Q: What is the target, and how does the starting design sit on it?

The target is MobC, a plasmid mobilization relaxosome protein from Clostridiaceae, possibly just one domain of it: MCLSIPPKVSGEEKNVIYEKMKSANTNNMRGYLRKMATEGYIISVDMNNIKELVILLRSISNNINQIAKRTNETGNFYAEEIKELQQQYQKIWCSVEQILNQFS

The starting design is a 91-residue minibinder: DEELEEIRKFLELIENYLENSLELIQDLLDVSESGDKEKAKEVKEKIEDFQKELRKNKRRIKRNFGDDARAVFEAMEKQIKNFKAIVKALA

Predicted complex (target, then binder):
């Protein structure tokens, strides 16, 4: 789909955008969003991407550690904890795939 | 560009790790639902093989990358250790 359609934003998304605009010292939402789309939406492959992965992987490590402790104490785990973990891995996997596609 | 190629290879390693982890997670769900002790033993062996592969990749990457790569592997090693603990508790 190559047709350009303006993105729909929620009230919560607008608040996040305003906070980022305030940090960037800009009052022009249309100009800020255009800048993000042309300069910021292209995921740059650099060390900042790796630092973001470290944060996500550490969060996953903490979740697994808590599940392992509970499993060791009680002899089982709740399936929903493992399914939530599965979702976290899937999100990171998709993010890495998207970054890798920039190399083709 | 040699730097970009090394970053791509590192990201491919992370992608492969995440894919293998998703398989292990599904295996854990299957073992928990079935109570199949033989399947739990098979999953434990898969985790041990996965751990060996991670150590091999850590040595290769350590030569080429700095502290951020080390942090990624530390997180992965902790995750694998905890997967082993979970499957041991199910067996």
């Amino acid at each position: 789909m190559c047709l350009s359609i303006p993105p729909k934003v929620s009230g919560e998304e607008k608040n996040v955008i305003y906070e980022k605009m305030k940090s960037a010292n800009t009052n022009n939402m249309r100009g800020y969003l255009r800048k993000m789309a042309t300069e910021g939406y292209i995921i740059s492959v650099d060390m900042n991407n790796i630092k973001e992965l470290v944060i996500l992987l550490r969060s996953i490590s903490n979740n697994i550690n808590q599940i392992a402790k509970r499993t060791n104490e009680t002899g089982n785990f709740y399936a929903e904890e493992i399914k939530e973990l599965q979702q976290q891995y899937q999100k990171i996997w998709c993010s890495v795939e998207q970054i890798l596609n920039q190399f083709s | 560009d040699e730097e970009l190629e090394e970053i791509r290879k590192f990201l491919e390693l992370i992608e492969n790790y995440l894919e293998n982890s998703l398989e292990l997670i599904q295996d854990l769900l299957d073992v928990s639902e079935s109570g199949d002790k033989e399947k739990a033993k098979e999953v434990k062996e898969k985790i041990e093989d996965f751990q060996k592969e991670l150590r091999k990749n850590k040595r290769r990457i350590k030569r080429n990358f700095g502290d951020d790569a080390r942090a990624v592997f530390e997180a992965m090693e902790k995750q694998i250790k905890n997967f082993k603990a979970i499957v041991k508790a199910l067996a």

A: All structures and binding changes here are computed, and none is confirmed by measurement. Binder helix 1 lays L11, L18, L22 and I25 along a target surface that includes L100, W93, Y89 and L85. Binder helix 3 runs from target M47 to F77, with its Q79 hydrogen bonding to target S61, Y89 and the backbone of L57. This design is the current lead until a mutant beats it, and every mutation is in the binder.

Q: Gain, loss or no change from R8K with Q79K?

A: A large predicted loss, with no reliable placement on the target. R8 in helix 1 rests on target F103, and lysine keeps its charge. Q79 in helix 3 both donates and accepts hydrogen bonds among target L57, I60, S61, I64 and Y89. Lysine can only donate and brings a charge into greasy surroundings, so Q79K is the likelier cause.

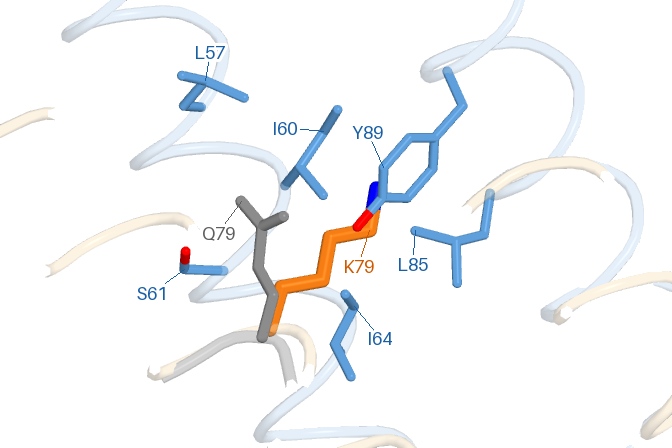
Q79K, overlaid on the earlier pose, near target L57, S61 and Y89, with old side chains gray, new ones orange and target residues blue in all close-ups. The close-ups each come from a single predicted structure, whose polar contacts are dashed; the text follows the consensus of the predictions, so the two can differ.

Q: Do L28A and D68G leave binding unchanged?

A: No, predicted binding drops sharply and the pose becomes uncertain. L28 in helix 1 only grazes target F77, while D68 in helix 3 touches target M47 and forms a salt bridge with K51. Both mutations strip away side chain, and glycine can loosen a helix, but their effects cannot be separated.

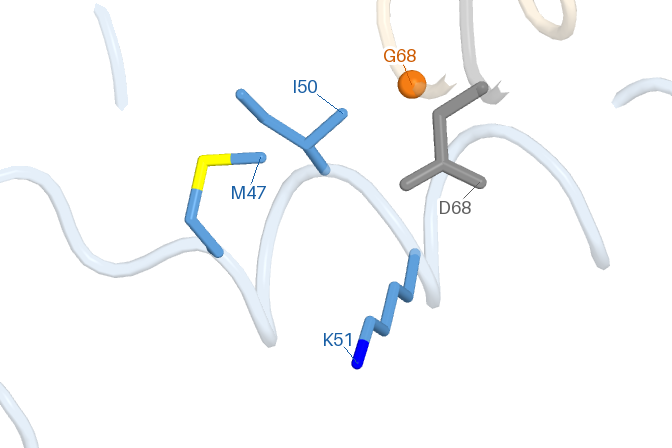
D68G beside target M47, I50 and K51.

Q: Is Q79W with I86V a gain or a loss, in your view?

A: Seemingly a heavy loss, as no dependable complex is predicted. Tryptophan probably crowds the site where Q79 bonds to target S61 and Y89. Farther along helix 3, valine offers less surface than I86 to target I67, A68 and F77.

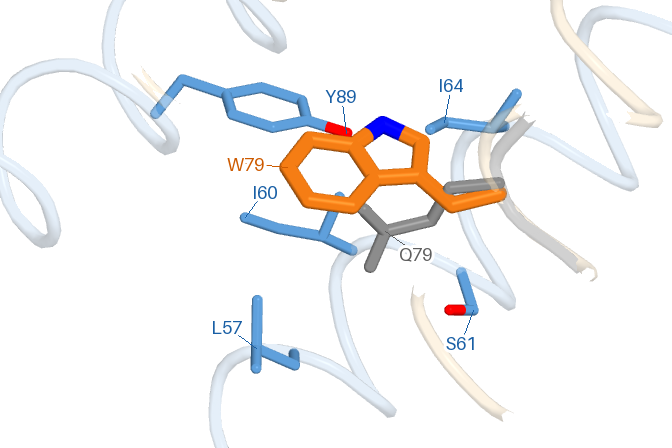
Q79W, overlaid on the earlier pose, among target L57, S61, I64 and Y89.

Q: What would you anticipate from A75W and N82R?

A: A steep predicted decline, leaving the binder's position unresolved. In helix 3, A75 lies against target L57 with a backbone hydrogen bond to S61, and N82 fits against target I64, N65 and A68. Larger side chains at such close approaches may hold the helices apart.

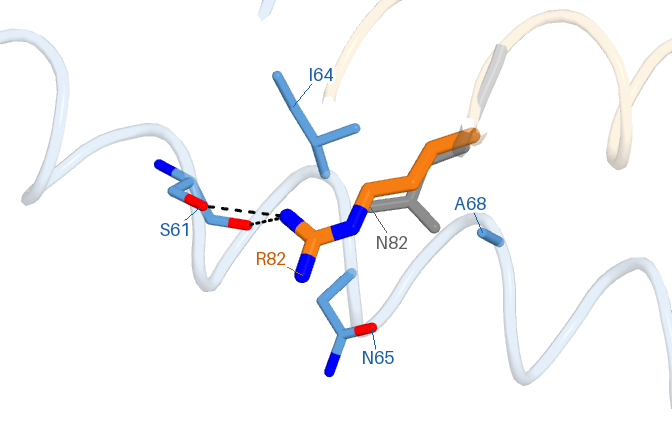
N82R near target S61, I64, N65 and A68.

Q: Is complex formation favoured or disfavoured by F83L with I86K?

A: Strongly disfavoured in the prediction, which settles on no clear arrangement. F83 in helix 3 contacts target I64, L85 and Y89, and I86 covers target I67, A68 and F77. Losing the ring and putting a charge on that nonpolar patch could each be costly.

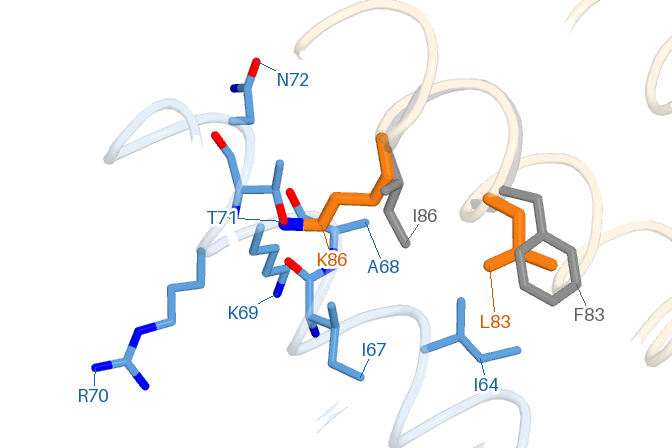
I86K and F83L, overlaid on the earlier pose, near target I64, I67, A68 and T71.

Q: Gain, loss or no change from I7V and I25E?

A: A large computed loss, without a trustworthy pose. Both lie in helix 1. I7 just brushes target V45 and F103, whereas I25 nestles against target L85, Q86 and Y89. Replacing that hydrophobic packing with a carboxylate looks the more damaging change.

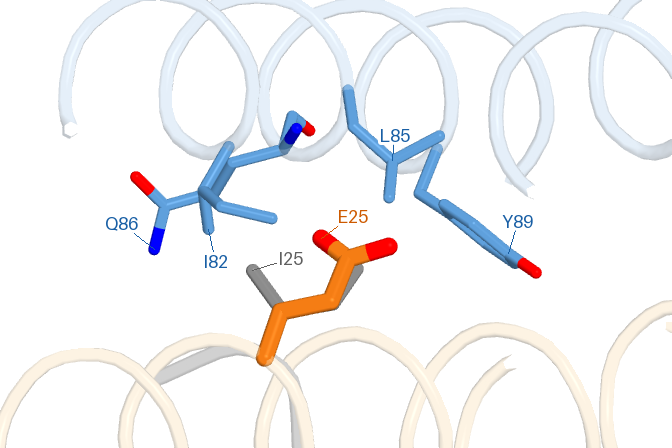
I25E, overlaid on the earlier pose, beside target L85, Q86 and Y89.

Q: Does binding stay the same with R8F and S21N?

A: No, it is predicted to fall a long way. In helix 1, F8 keeps the contact with target F103 and adds L100. N21 still lies against target Y89, as serine does, and now hydrogen bonds to it. These added contacts do not explain the loss.

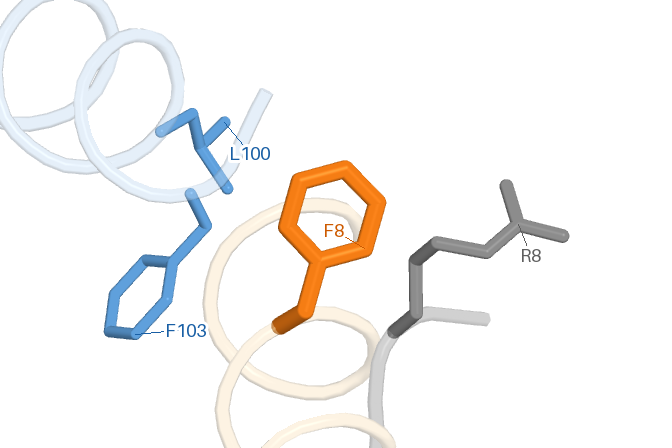
R8F beside target L100 and F103.

Q: Would you call I14L with N82K a gain or a loss?

A: Seemingly a major loss, and the modelled placement is doubtful. I14 in helix 1 is only lightly in touch with target L53 and V96. Lysine at 82, like arginine earlier, may be too long or too charged beside target I64 and A68, though neither appears without a second mutation.

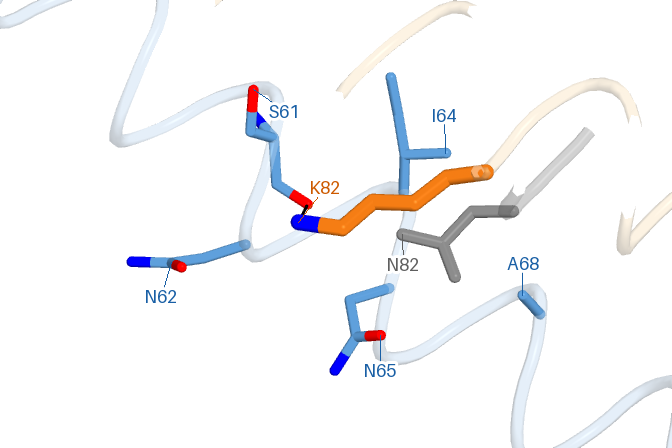
N82K near target I64, N65 and A68.

Q: What outcome do you expect from I14Y and E19R?

A: A marked predicted decline. Y14 reaches farther than isoleucine, meeting target L53, I92 and V96 and bonding to the L53 backbone. R19, also in helix 1, turns a glancing contact with target W93 into a fuller one. Binder E15 and Y17 gain hydrogen bonds too, but helix 3 loses its salt bridge to target K51 and contacts with V54 and I60. The tyrosine may be shifting the fit at that helix's expense.

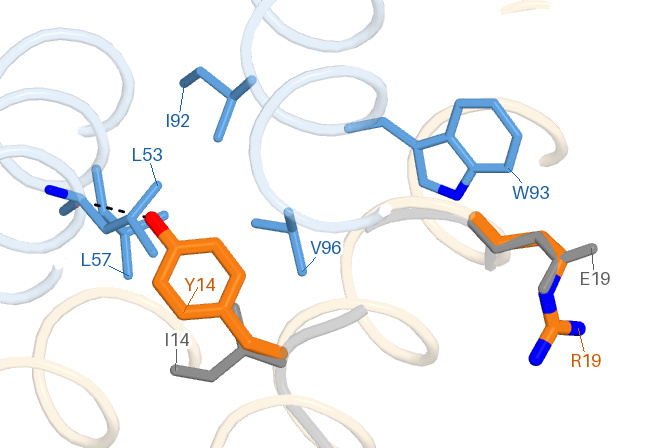
I14Y and E19R, with the old binder overlaid on the new pose, near target L53, I92, W93 and V96.

Q: Do L11A and F83I favour or disfavour the complex?

A: They heavily disfavour it, and the prediction finds no convincing fit. L11 in helix 1 covers target L100, and F83 in helix 3 meets target I64, L85 and Y89. Shrinking both plausibly leaves gaps under each helix.

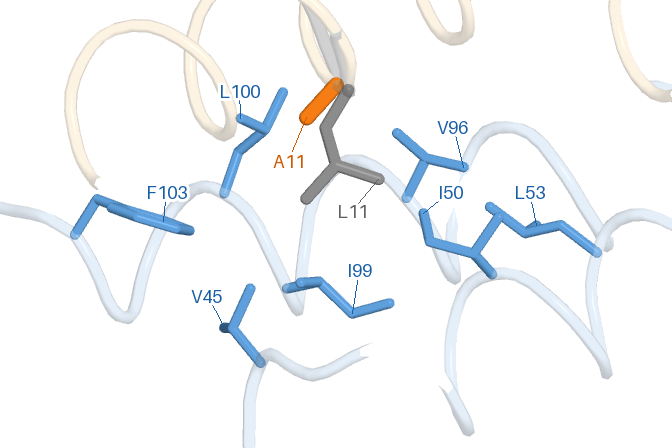
L11A, overlaid on the earlier pose, near target I99, L100 and F103.

Q: Gain, loss or no change from I14V with L28E?

A: A large predicted loss, with the docking left in doubt. I14 only skims target L53 and V96, and L28 only skims target F77, so the old contacts explain little. A charge near that aromatic ring, or poorer packing within the binder, might contribute.

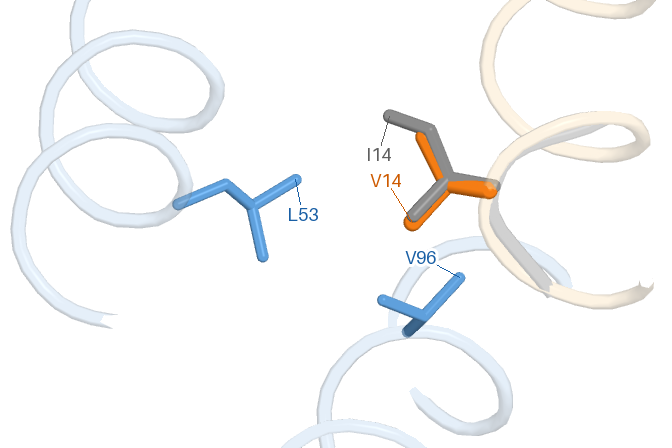
I14V, overlaid on the earlier pose, near target L53 and V96.

Q: Do R8L and F83N leave binding unchanged?

A: No, computed binding falls steeply and no firm pose emerges. Leucine removes the charge at 8, beside target F103. Asparagine puts a small polar group where F83 meets target I64, L85 and Y89. Every replacement of F83 so far accompanies a large loss, which suggests the ring matters.

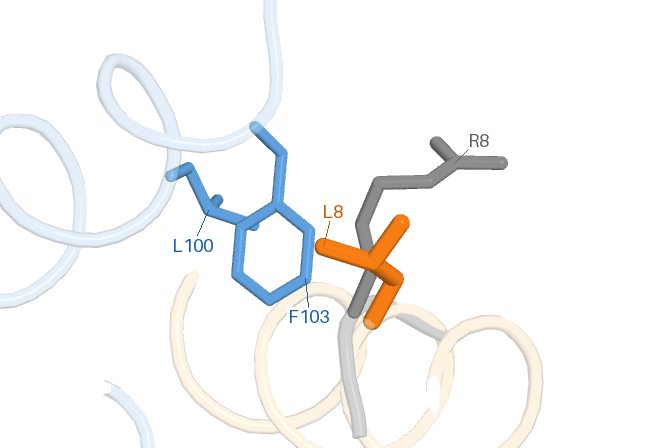
R8L, overlaid on the earlier pose, beside target L100 and F103.

Q: Is E15D with S32Q a gain or a loss, as you see it?

A: Seemingly a gain, and on that prediction it becomes the current lead. In helix 1, D15 trades glutamate's packing on target W93 for a hydrogen bond, while staying against L100 and near the like charge of E97. Q32 keeps serine's contact with target F77 and also reaches its backbone with a hydrogen bond. Binder L4 loses touch with target F103. Either new bond could account for the gain.

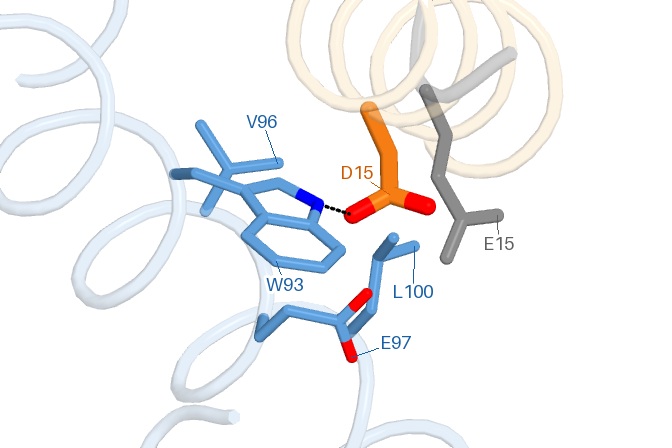
E15D near target W93, E97 and L100.

Q: What would you anticipate from adding E19R and A89S?

A: Essentially no predicted change, so the current lead stays. Position 19 rests on target W93 with either charge, and position 89, near the end of helix 3, touches target T71 either way. Binder L4 regains target F103. This hints that I14Y drove the earlier loss with E19R, although the background now differs.

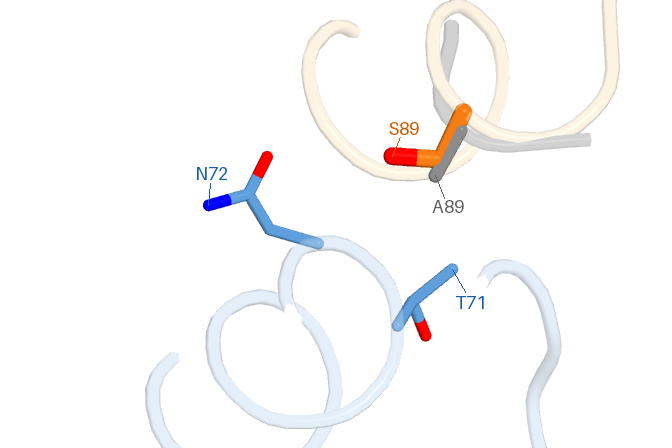
A89S beside target T71 and N72.

Q: Is complex formation favoured or disfavoured by I25Q and Q79L?

A: Greatly disfavoured in the prediction. Q25 keeps isoleucine's neighbours, target L85, Q86 and Y89, and bonds to the Q86 backbone. L79 sits against target L57, I60, S61 and I64 but forfeits glutamine's hydrogen bonds. Despite small gains elsewhere, binder V72, A75 and N82 each lose an interaction. Q79 may hold helix 3 in register, though a polar residue at 25 could also hurt.

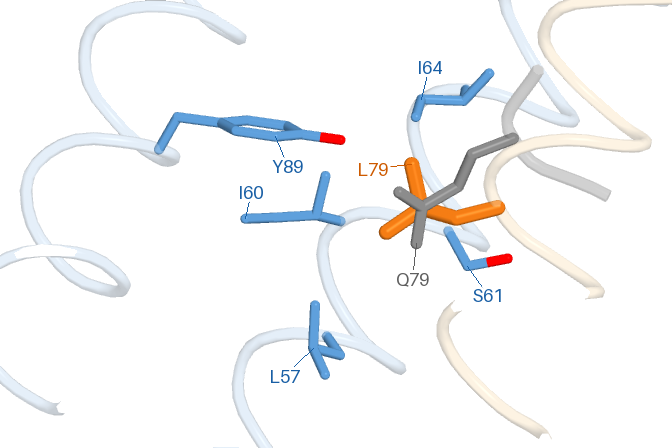
Q79L among target L57, I60, S61, I64 and Y89.

Q: Gain, loss or no change from E12N with D68P?

A: No real change is predicted, and neither is kept. N12 in helix 1 largely withdraws from target L100. P68 gives up the salt bridge to target K51, keeps contact with I50 and adds M47. Proline is often tolerated this near the start of a helix, and the salt bridge appears dispensable here.

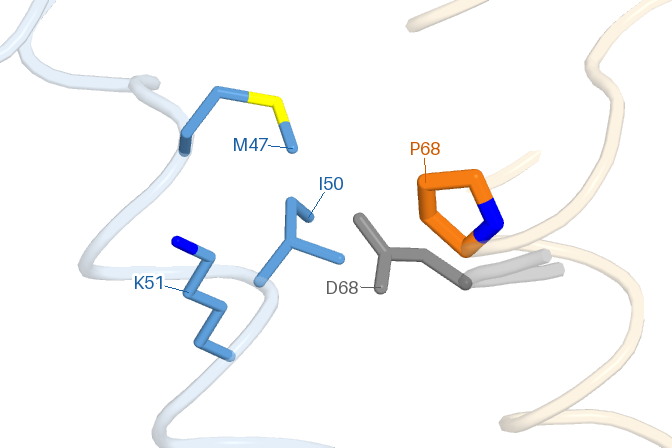
D68P beside target M47, I50 and K51.

Q: Do R8K and L29I leave binding unchanged?

A: No, predicted binding goes up, and this mutant becomes the current lead. K8 stays on target F103 but lacks the backbone hydrogen bond that arginine makes in the previous lead. I29 in helix 1 keeps target F77 and I82 and loses A79, while binder I25 picks up target I82. A snugger fit there is possible, but the contacts do not clearly explain the gain. Since R8K is tolerated here, Q79K looks more responsible for the first mutant's loss.

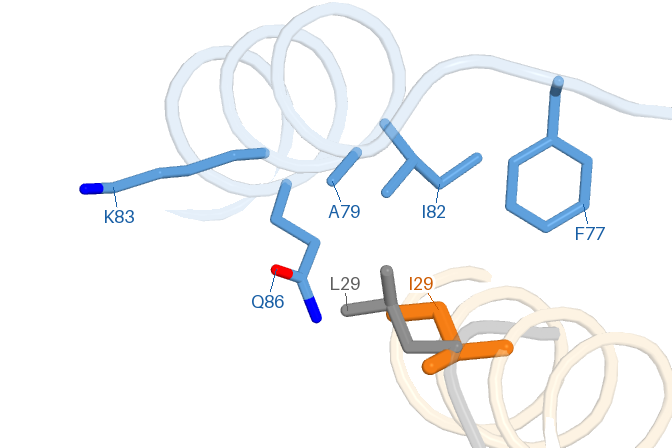
L29I near target F77, A79 and I82.

Q: Which design is best overall?

A: The one carrying R8K, E15D, L29I and S32Q, with a confidently modelled interface and far better predicted binding than the start: DEELEEIKKFLELIDNYLENSLELIQDLIDVQESGDKEKAKEVKEKIEDFQKELRKNKRRIKRNFGDDARAVFEAMEKQIKNFKAIVKALA

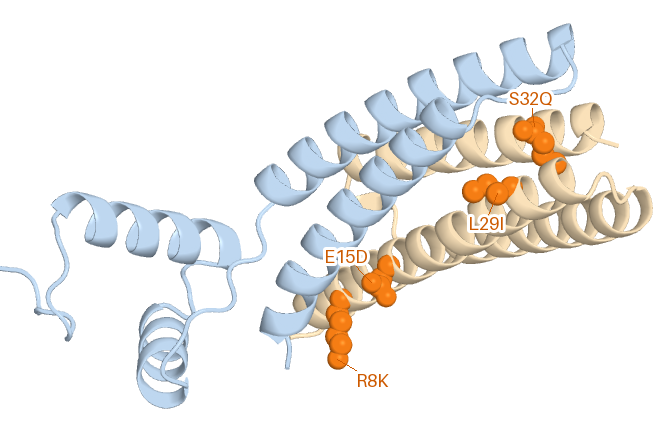
The final complex, with the target pale blue, the binder pale orange and side chains that differ from the start as orange spheres.

Q: What does this target want from a binder?

A: The predictions favour two helices with closely fitted, mostly hydrophobic faces. On helix 1, binder L11, L18, L22 and I25 cover the target from L100 through W93 and Y89 to I82. On helix 3, they favour glutamine at 79 for its hydrogen bonds, compact residues at 75 and 82, phenylalanine at 83 against target I64 and Y89, and isoleucine at 86 against target I67 and F77.

The predicted gains come from modest changes along helix 1: aspartate at 15 bonding to target W93, paired with glutamine at 32 bonding to the F77 backbone, and lysine at 8 paired with isoleucine at 29. Binder positions 12, 19, 68 and 89 accept some substitutions. Because mutations come in pairs, individual roles remain inferences. The predictions argue against charges at 25, 79, 82 or 86, extra bulk at 14, 75 or 79, and smaller side chains at 11 or 83, and they show that added contacts alone need not make a better design.